A tryptophan on an exposed strand edge is the most distinctive residue of this site on a SnoaL-like domain-containing protein from Actinomycetes. The binder, a 122-residue nanobody, spans that strand and a neighbouring helix. All structures and binding outcomes described here are computational predictions, and none has been measured.

Target sequence: MPRTPQAVFADHGNRLGTGNLDLISQNYTEDAVLITPEGVLRGRQGVKDGIGRLLADLPDADWQLTPQFAGNVLFLQWTATSATHQATDGVDTFVFRDGLISAQTVRYTLTPRTA

Starting nanobody: QVQLQESGGGLVQPGGSLRLSCAASGFTVRDYNMYWVRQAPGEGREWVSVIMRDGGSTYYADSVKGRFTIARDNVKNTLYLLMDSLKSDDTAVYYCAANRLTEEDWILKFHWGQGTQVTVSS

Folding the sequences together gives this model.
């Protein structure tokens, strides 16, 4: 039986923490899309490119996640705080298919940390 | 309180071996993803290895595959990194880290040790 969206998302967060883009991308379908304000990234390589940028923007960050699941769709609000920068307005949508992530949108504003 | 303390670093010649230890308190290493991360002078942090809480699946950076082994001892509540065939490029401060994201707790927070210096030089 396929993993639930909740299980897939928890696993995604744990893999995100490793910084290993290959491991992260394996939670996505081969035809997945990652949609950002800068454009659409396609396939597992597109996912690696987009997630790689996120991790470069917010390295080793602490995250707080507020998910709302509806069937195979997740609306996610998030904050992230790294040593030098933060995002306080993160919003993603995830779509799941067959126990994998098939689509994701992501938007956040990167700001310097208030000391 | 959660605490991670690394040890076992030092000066070693190329081709040598070291074993790093990370003693954990305030949580059970079995229940967390456990990481080794290194930072060389003038470089960003590089994730070296992880042992996952789910069943002990292990992953390694390409730069260390076949040379480094991550392991944990649940009785001693300790994480290890066995480093073999060391090269000058392995010179760095090595950090132990831990995190855990679950369906019951949607906070992903890393706990970090203070680091231990490994220097590979002749």
């Amino acid at each position: 039986m396929p993993r639930t969206p909740q299980a897939v998302f928890a696993d995604h967060g744990n893999r995100l923490g490793t910084g290993n883009l290959d491991l992260i991308s394996q939670n996505y379908t081969e035809d997945a899309v990652l949609i950002t304000p800068e454009g659409v990234l396609r396939g597992r390589q597109g996912v690696k490119d987009g997630i790689g940028r996120l991790l470069a923007d917010l390295p080793d960050a602490d995250w707080q996640l507020t998910p709302q699941f509806a069937g195979n769709v997740l609306f996610l609000q998030w904050t992230a705080t790294s040593a030098t920068h933060q995002a306080t307005d993160g919003v993603d949508t995830f779509v799941f298919r067959d126990g994998l992530i098939s689509a994701q949108t992501v938007r956040y504003t990167l700001t310097p940390r208030t000391a | 309180q959660v605490q991670l303390q690394e040890s076992g670093g030092g000066l070693v010649q190329p081709g040598g071996s070291l074993r790093l230890s990370c003693a954990a308190s305030g949580f059970t290493v079995r229940d967390y993803n456990m990481y080794w991360v290194r930072q060389a002078p003038g470089e960003g942090r590089e994730w070296v290895s992880v042992i996952m809480r789910d069943g002990g699946s292990t992953y390694y950076a390409d730069s260390v595959k076949g040379r480094f082994t991550i392991a944990r001892d649940n009785v001693k509540n300790t994480l290890y990194l066995l480093m073999d065939s060391l090269k000058s490029d392995d010179t760095a401060v090595y950090y132990c880290a831990a995190n855990r994201l679950t369906e019951e707790d949607w906070i992903l927070k890393f706990h970090w040790g203070q680091g231990t210096q490994v220097t590979v030089s002749s």

Numbering is sequential along each chain and follows no antibody scheme. Initially, the binder's CDR3 residues Trp106 and Leu108 form backbone hydrogen bonds with target Leu65 and Trp63, while binder Asn33 and Leu101 meet the helix at target Asn14. Each variant is made from the best design so far, called the reference.

## Variant 1: R53F

The R53F change is predicted to help binding. In CDR2, Arg53 has no stable contact, and Phe53 only grazes target Asn14. Binder Met52 now packs against target Asn14 and Thr18, while binder Glu103 shifts from target Gln6 and Ala7 to Ala10, so the benefit may be indirect. R53F is carried forward.

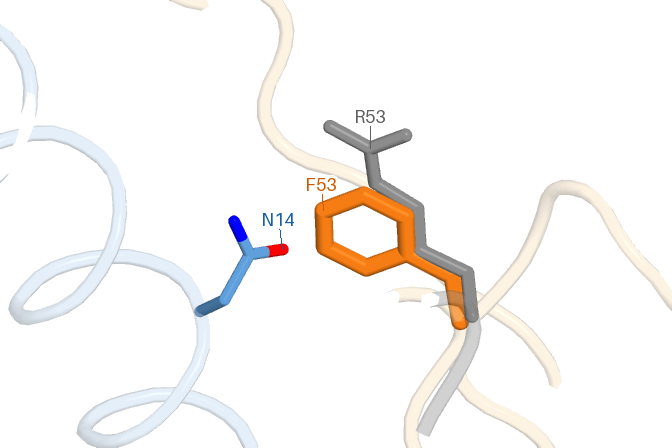
R53F beside target Asn14, with the old side chain gray, the new one orange and the target blue. These views use one predicted model apiece and draw its polar contacts as dashes; only those that persist from model to model count as bonds in the text.

## Variant 2: L108F

The predicted effect of L108F on binding, judged against the reference, is a large reduction. Phe108 keeps leucine's interactions with target Trp63 and also reaches target Gly13 and Gly17. These added contacts do not explain the loss, and the mutation is set aside.

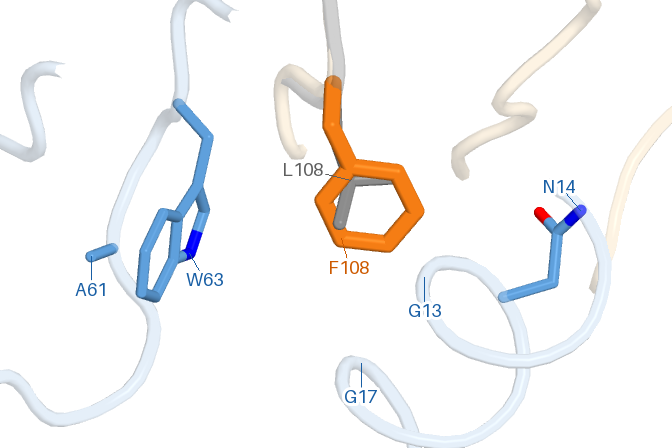
L108F with target Gly13, Gly17 and Trp63.

## Variant 3: M52R, F53W, S57R

If M52R, F53W and S57R are engineered into this binder, the target is expected to find it a much looser partner. No reliable pose emerges. Putting a charge where binder Met52 lies against target Asn14 and Thr18 may be costly, but the three mutations are not separated.

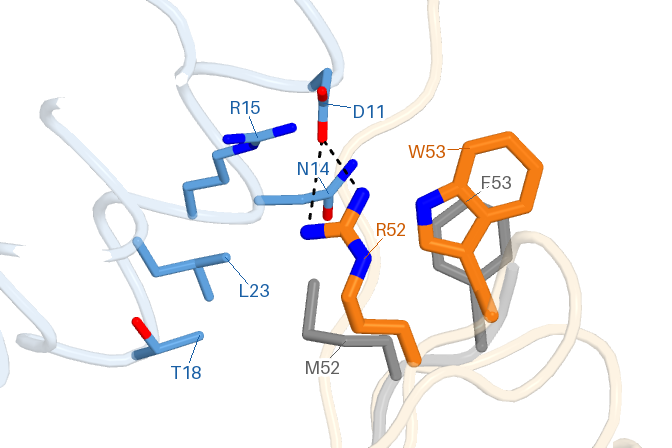
M52R and F53W with target Asn14, Thr18 and Leu23.

## Variant 4: Y35R, V50I, L101Q

Introduced together, Y35R, V50I and L101Q are a major setback for predicted binding. In the reference, binder Tyr35 and Val50 touch target Thr18, and binder Leu101 covers target Ala10, Gly13 and Leu65. The variant cannot be placed with confidence, perhaps because arginine and glutamine suit this packing poorly.

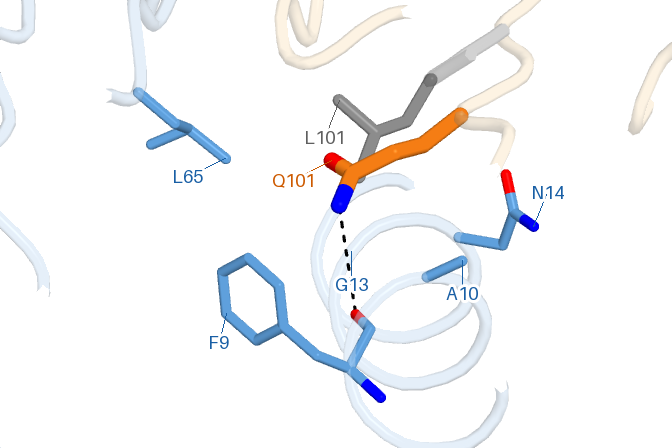
L101Q with target Ala10, Gly13 and Leu65.

## Variant 5: F53W, D54E, I107T

The F53W, D54E and I107T changes hurt modelled binding. Thr107 replaces isoleucine's packing against target Gln64 with a hydrogen bond. Binder position 53 still only brushes target Asn14 and position 54 makes no lasting contact, leaving the cause unclear. The reference stands.

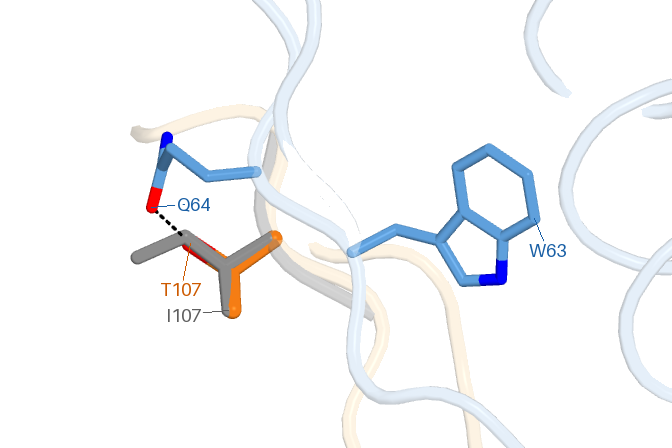
I107T with target Trp63 and Gln64.

## Variant 6: I107T, L108F, F110W

The computed effect of I107T, L108F and F110W on binding is an improvement. Thr107 hydrogen-bonds to target Gln64, and Phe108 spans target Gly17 and Trp63. Trp110 keeps phenylalanine's contacts with target Gly17, Asp60 and Asp62 and adds a hydrogen bond to the target Ala61 backbone, plausibly through its indole NH. Since L108F alone fares badly, its value seems to depend on its neighbours. All three mutations are carried forward.

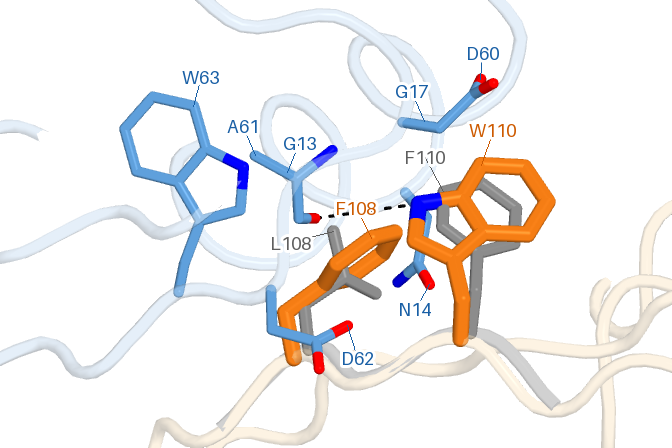
L108F and F110W with target Gly17, Asp60, Ala61 and Trp63.

## Variant 7: N33D

With N33D, the target is predicted to find the binder a far looser partner. CDR1 Asn33 hydrogen-bonds to target Asn14, whereas aspartate hardly touches it, and binder Trp110 also loses its bond to target Ala61. The site may need the amide's hydrogen-bond donor, which a carboxylate lacks.

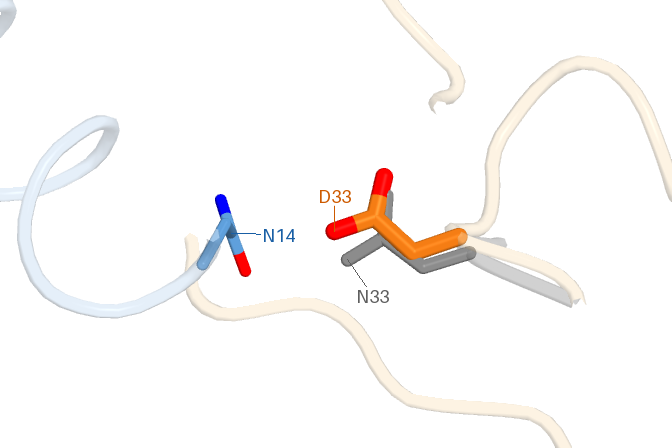
N33D with target Asn14.

## Variant 8: D54I

Introduced into this binder, D54I is an improvement for predicted binding. Neither side chain at this CDR2 position contacts the target consistently, and binder Phe53 loses its packing with target Asn14, so the contacts offer no explanation. D54I joins the reference.

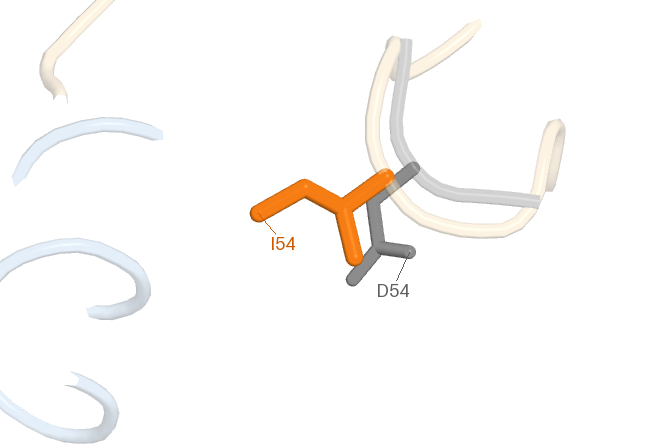
D54I, with no target residue near enough to draw.

## Variant 9: N33L, Y59M, F108Y

The N33L, Y59M and F108Y changes severely hurt predicted binding, leaving no dependable pose. Leucine cannot reproduce the side-chain hydrogen bond from binder Asn33 to target Asn14. The other mutations alter residues that touch target Leu23, Gly17 and Trp63, so any of the three may contribute.

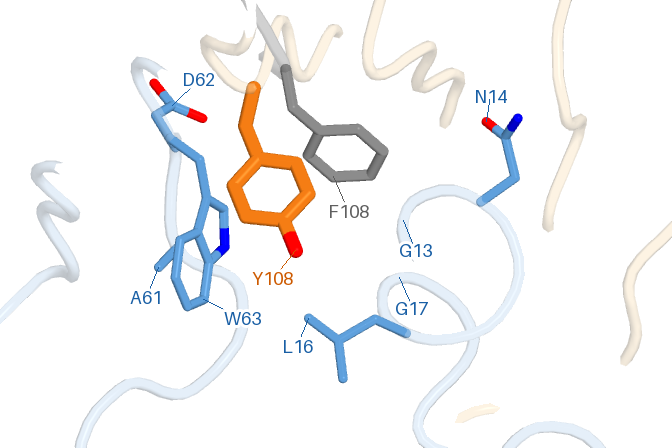
F108Y, with the variant overlaid on the earlier design's pose, near target Gly13, Gly17 and Trp63.

## Variant 10: N33G

Judged against the reference, the modelled effect of N33G is a large reduction in binding. Glycine gives up both the hydrogen bond and the packing with target Asn14. Together with N33D, this suggests that a neutral amide suits the position.

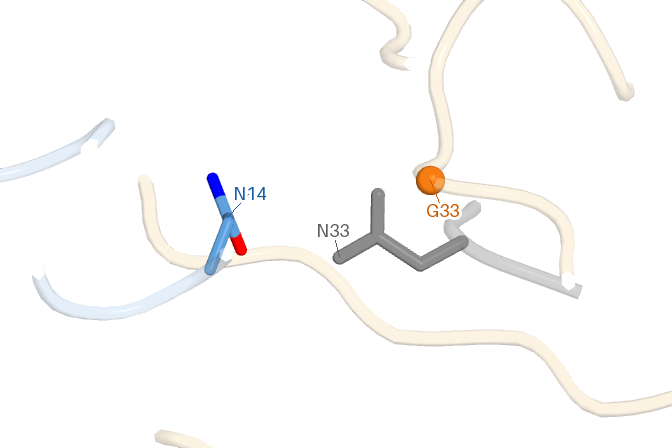
N33G with target Asn14.

## Variant 11: F53L, N99H, L101M

If F53L, N99H and L101M are built in, the target is expected to find the binder a looser partner. Leu53 and His99 turn glancing contacts into packing around target Asn14, and Met101 adds target Gly13 to leucine's contacts. However, binder Trp106 loses its backbone bond and packing with target Leu65, and binder Thr107 its bond to target Gln64. Extra contact on the helix may come at the strand's expense.

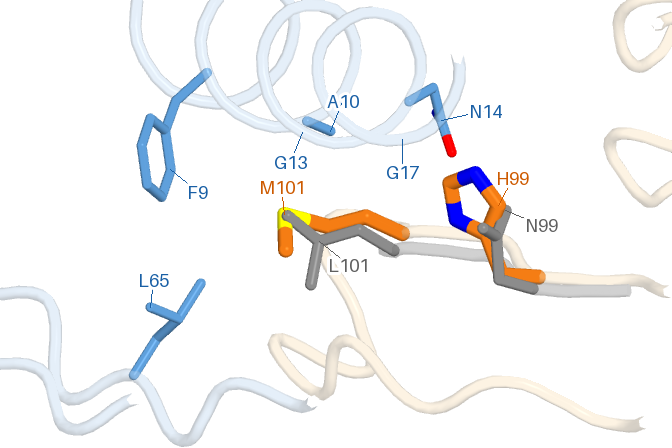
L101M and N99H with target Gly13, Asn14, Gly17 and Leu65.

## Variant 12: N99W

Introduced alone, N99W is a major setback for computed binding. In CDR3, Asn99 just grazes target Gly17, while tryptophan covers target Gly13, Asn14 and Gly17. Binder Phe108 and Met52 lose contact with target Gly17 and Thr18, respectively, suggesting that the large ring crowds out existing packing.

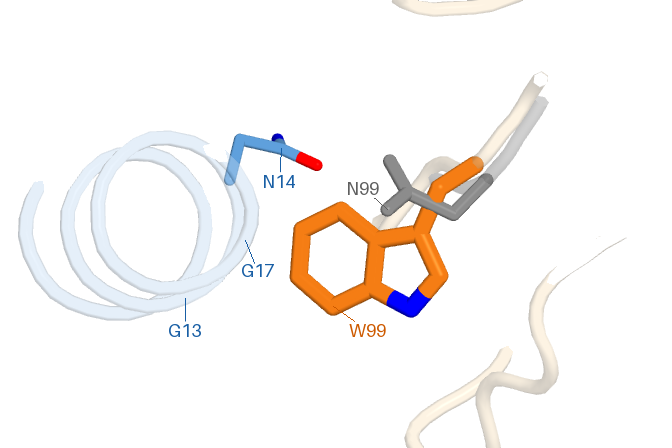
N99W with target Gly13, Asn14 and Gly17.

## Variant 13: W110N

The W110N change is predicted to hurt binding greatly. Asparagine forms hydrogen bonds with target Asp60, Ala61 and Asp62 but loses tryptophan's packing against target Gly17 and Asp60. Polar bonds, which compete with water, apparently cannot replace that aromatic surface.

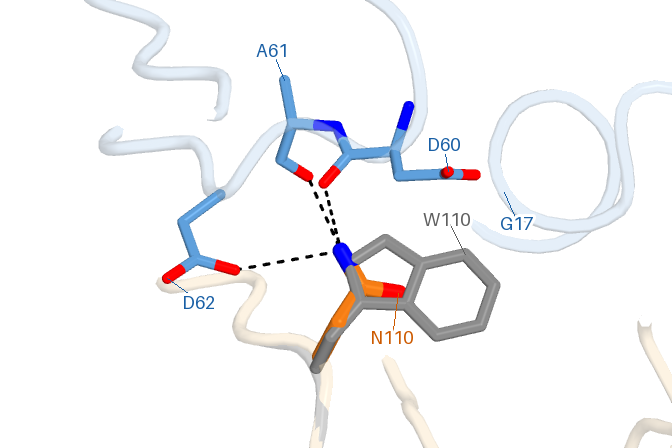
W110N with target Gly17, Asp60, Ala61 and Asp62.

## Variant 14: M52T, Y59F, R100L

The expected effect of M52T, Y59F and R100L on binding is a steep reduction. The mutations shorten a side chain resting on target Asn14 and Thr18, remove the hydroxyl from a ring touching target Leu23, and delete a charge near target Asn14. Without a trustworthy pose, the cause stays unresolved.

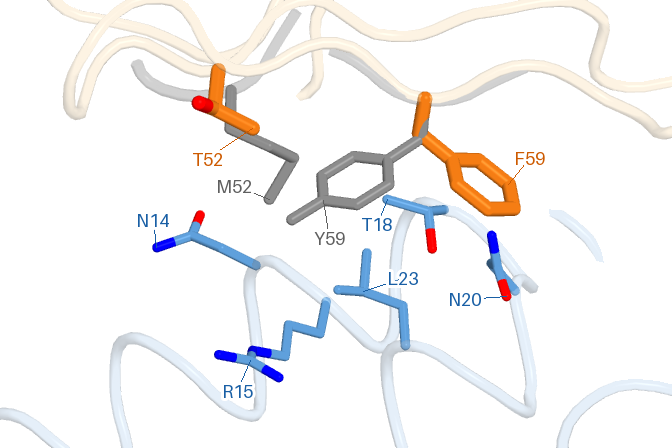
Y59F and M52T, with the variant overlaid on the earlier design's pose, near target Asn14, Thr18 and Leu23.

## Variant 15: F108Y

With F108Y, the target is predicted to find the binder a much looser partner. Tyrosine retains the interactions with target Trp63 and hydrogen-bonds to the backbone of target Gly13 and Gly17. Its packing moves from Gly17 to Gly13, and binder Met52 leaves target Thr18. Accommodating the hydroxyl may cost more than its bonds return.

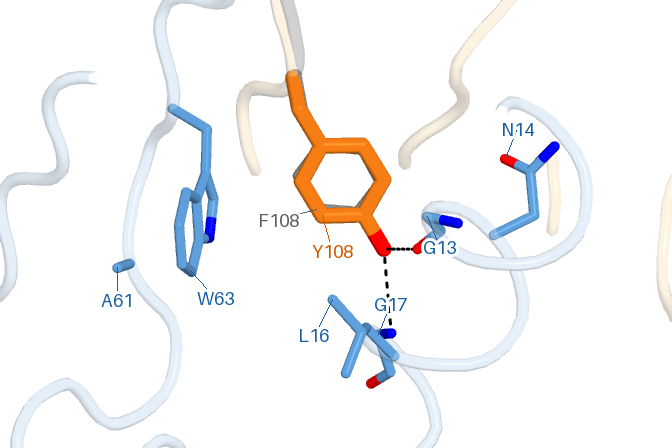
F108Y with target Gly13, Gly17 and Trp63.

## Variant 16: L101F, F108K, K109R

Introduced together, L101F, F108K and K109R are a severe setback for modelled binding, and the pose becomes uncertain. Added bulk against target Ala10 and Leu65, or a charge replacing the ring beside target Trp63, could be responsible. An effect of exchanging the lysine that touches target Asp62 cannot be excluded.

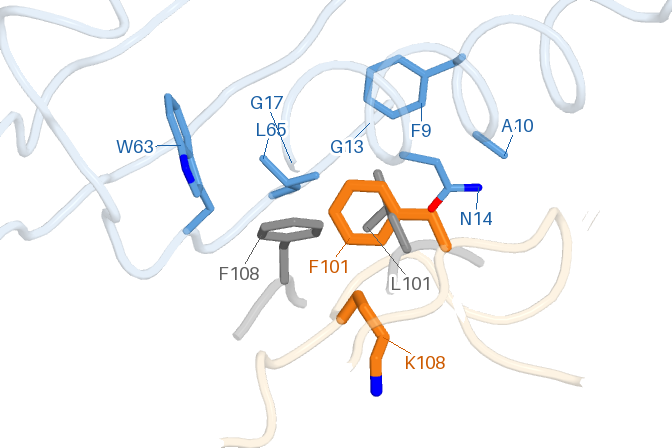
L101F and F108K with target Ala10, Gly17, Trp63 and Leu65.

## Variant 17: F108L

The F108L change sharply hurts predicted binding. Restoring leucine preserves the interactions with target Trp63 but loses target Gly17, while binder Thr107 and Glu103 lose their respective contacts with target Gln64 and Gln6. The preference is opposite to that in variant 2, presumably because of the intervening mutations at binder positions 54, 107 or 110. Phe108 stays.

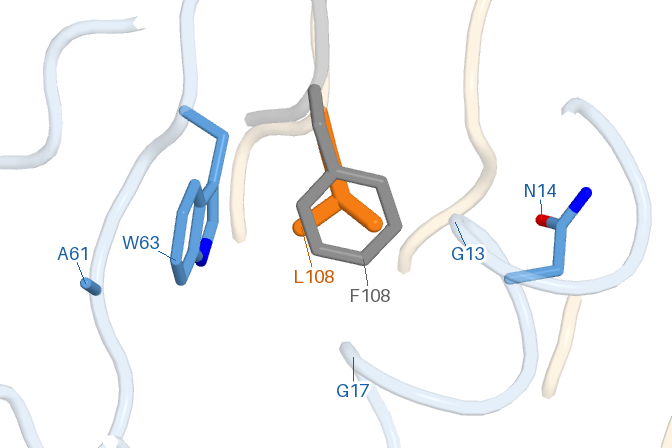
F108L with target Gly13, Gly17 and Trp63.

## The final design and what the target favors

The best design is variant 8, carrying R53F, D54I, I107T, L108F and F110W. It has a confidently modelled interface and is predicted to bind far better than the starting nanobody.

Final sequence: QVQLQESGGGLVQPGGSLRLSCAASGFTVRDYNMYWVRQAPGEGREWVSVIMFIGGSTYYADSVKGRFTIARDNVKNTLYLLMDSLKSDDTAVYYCAANRLTEEDWTFKWHWGQGTQVTVSS

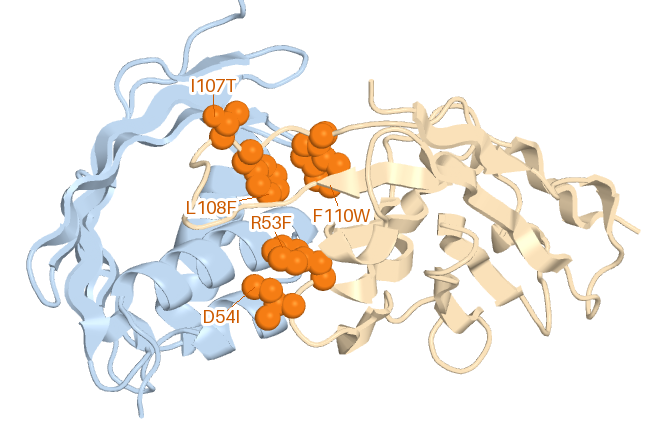
The final complex, with the target pale blue, the binder pale orange and side chains that differ from the start as orange spheres.

The predictions favor a CDR3 that pairs its backbone with the target strand and sets aromatic rings alongside it. Binder Trp106, never varied here, covers target Phe9, Ala10, Leu65, Pro67 and Phe69. Binder Phe108 and Trp110 bridge target Gly17 to Trp63 and the Asp60 loop, and are favored as a set with Thr107.

Along the helix, the predictions favor a neutral amide at binder position 33, facing target Asn14. Binder Tyr35, Met52, Tyr59 and Leu101 supply the surrounding packing, though none is tested alone. Hydrophobic Phe53 and Ile54 are preferred in CDR2 despite little direct contact.

The changes to avoid in this binder, by these predictions, are aspartate or glycine at 33, tryptophan at 99, tyrosine or leucine at 108, and asparagine at 110. Extra contacts or hydrogen bonds do not by themselves improve predicted binding, especially when existing packing is lost.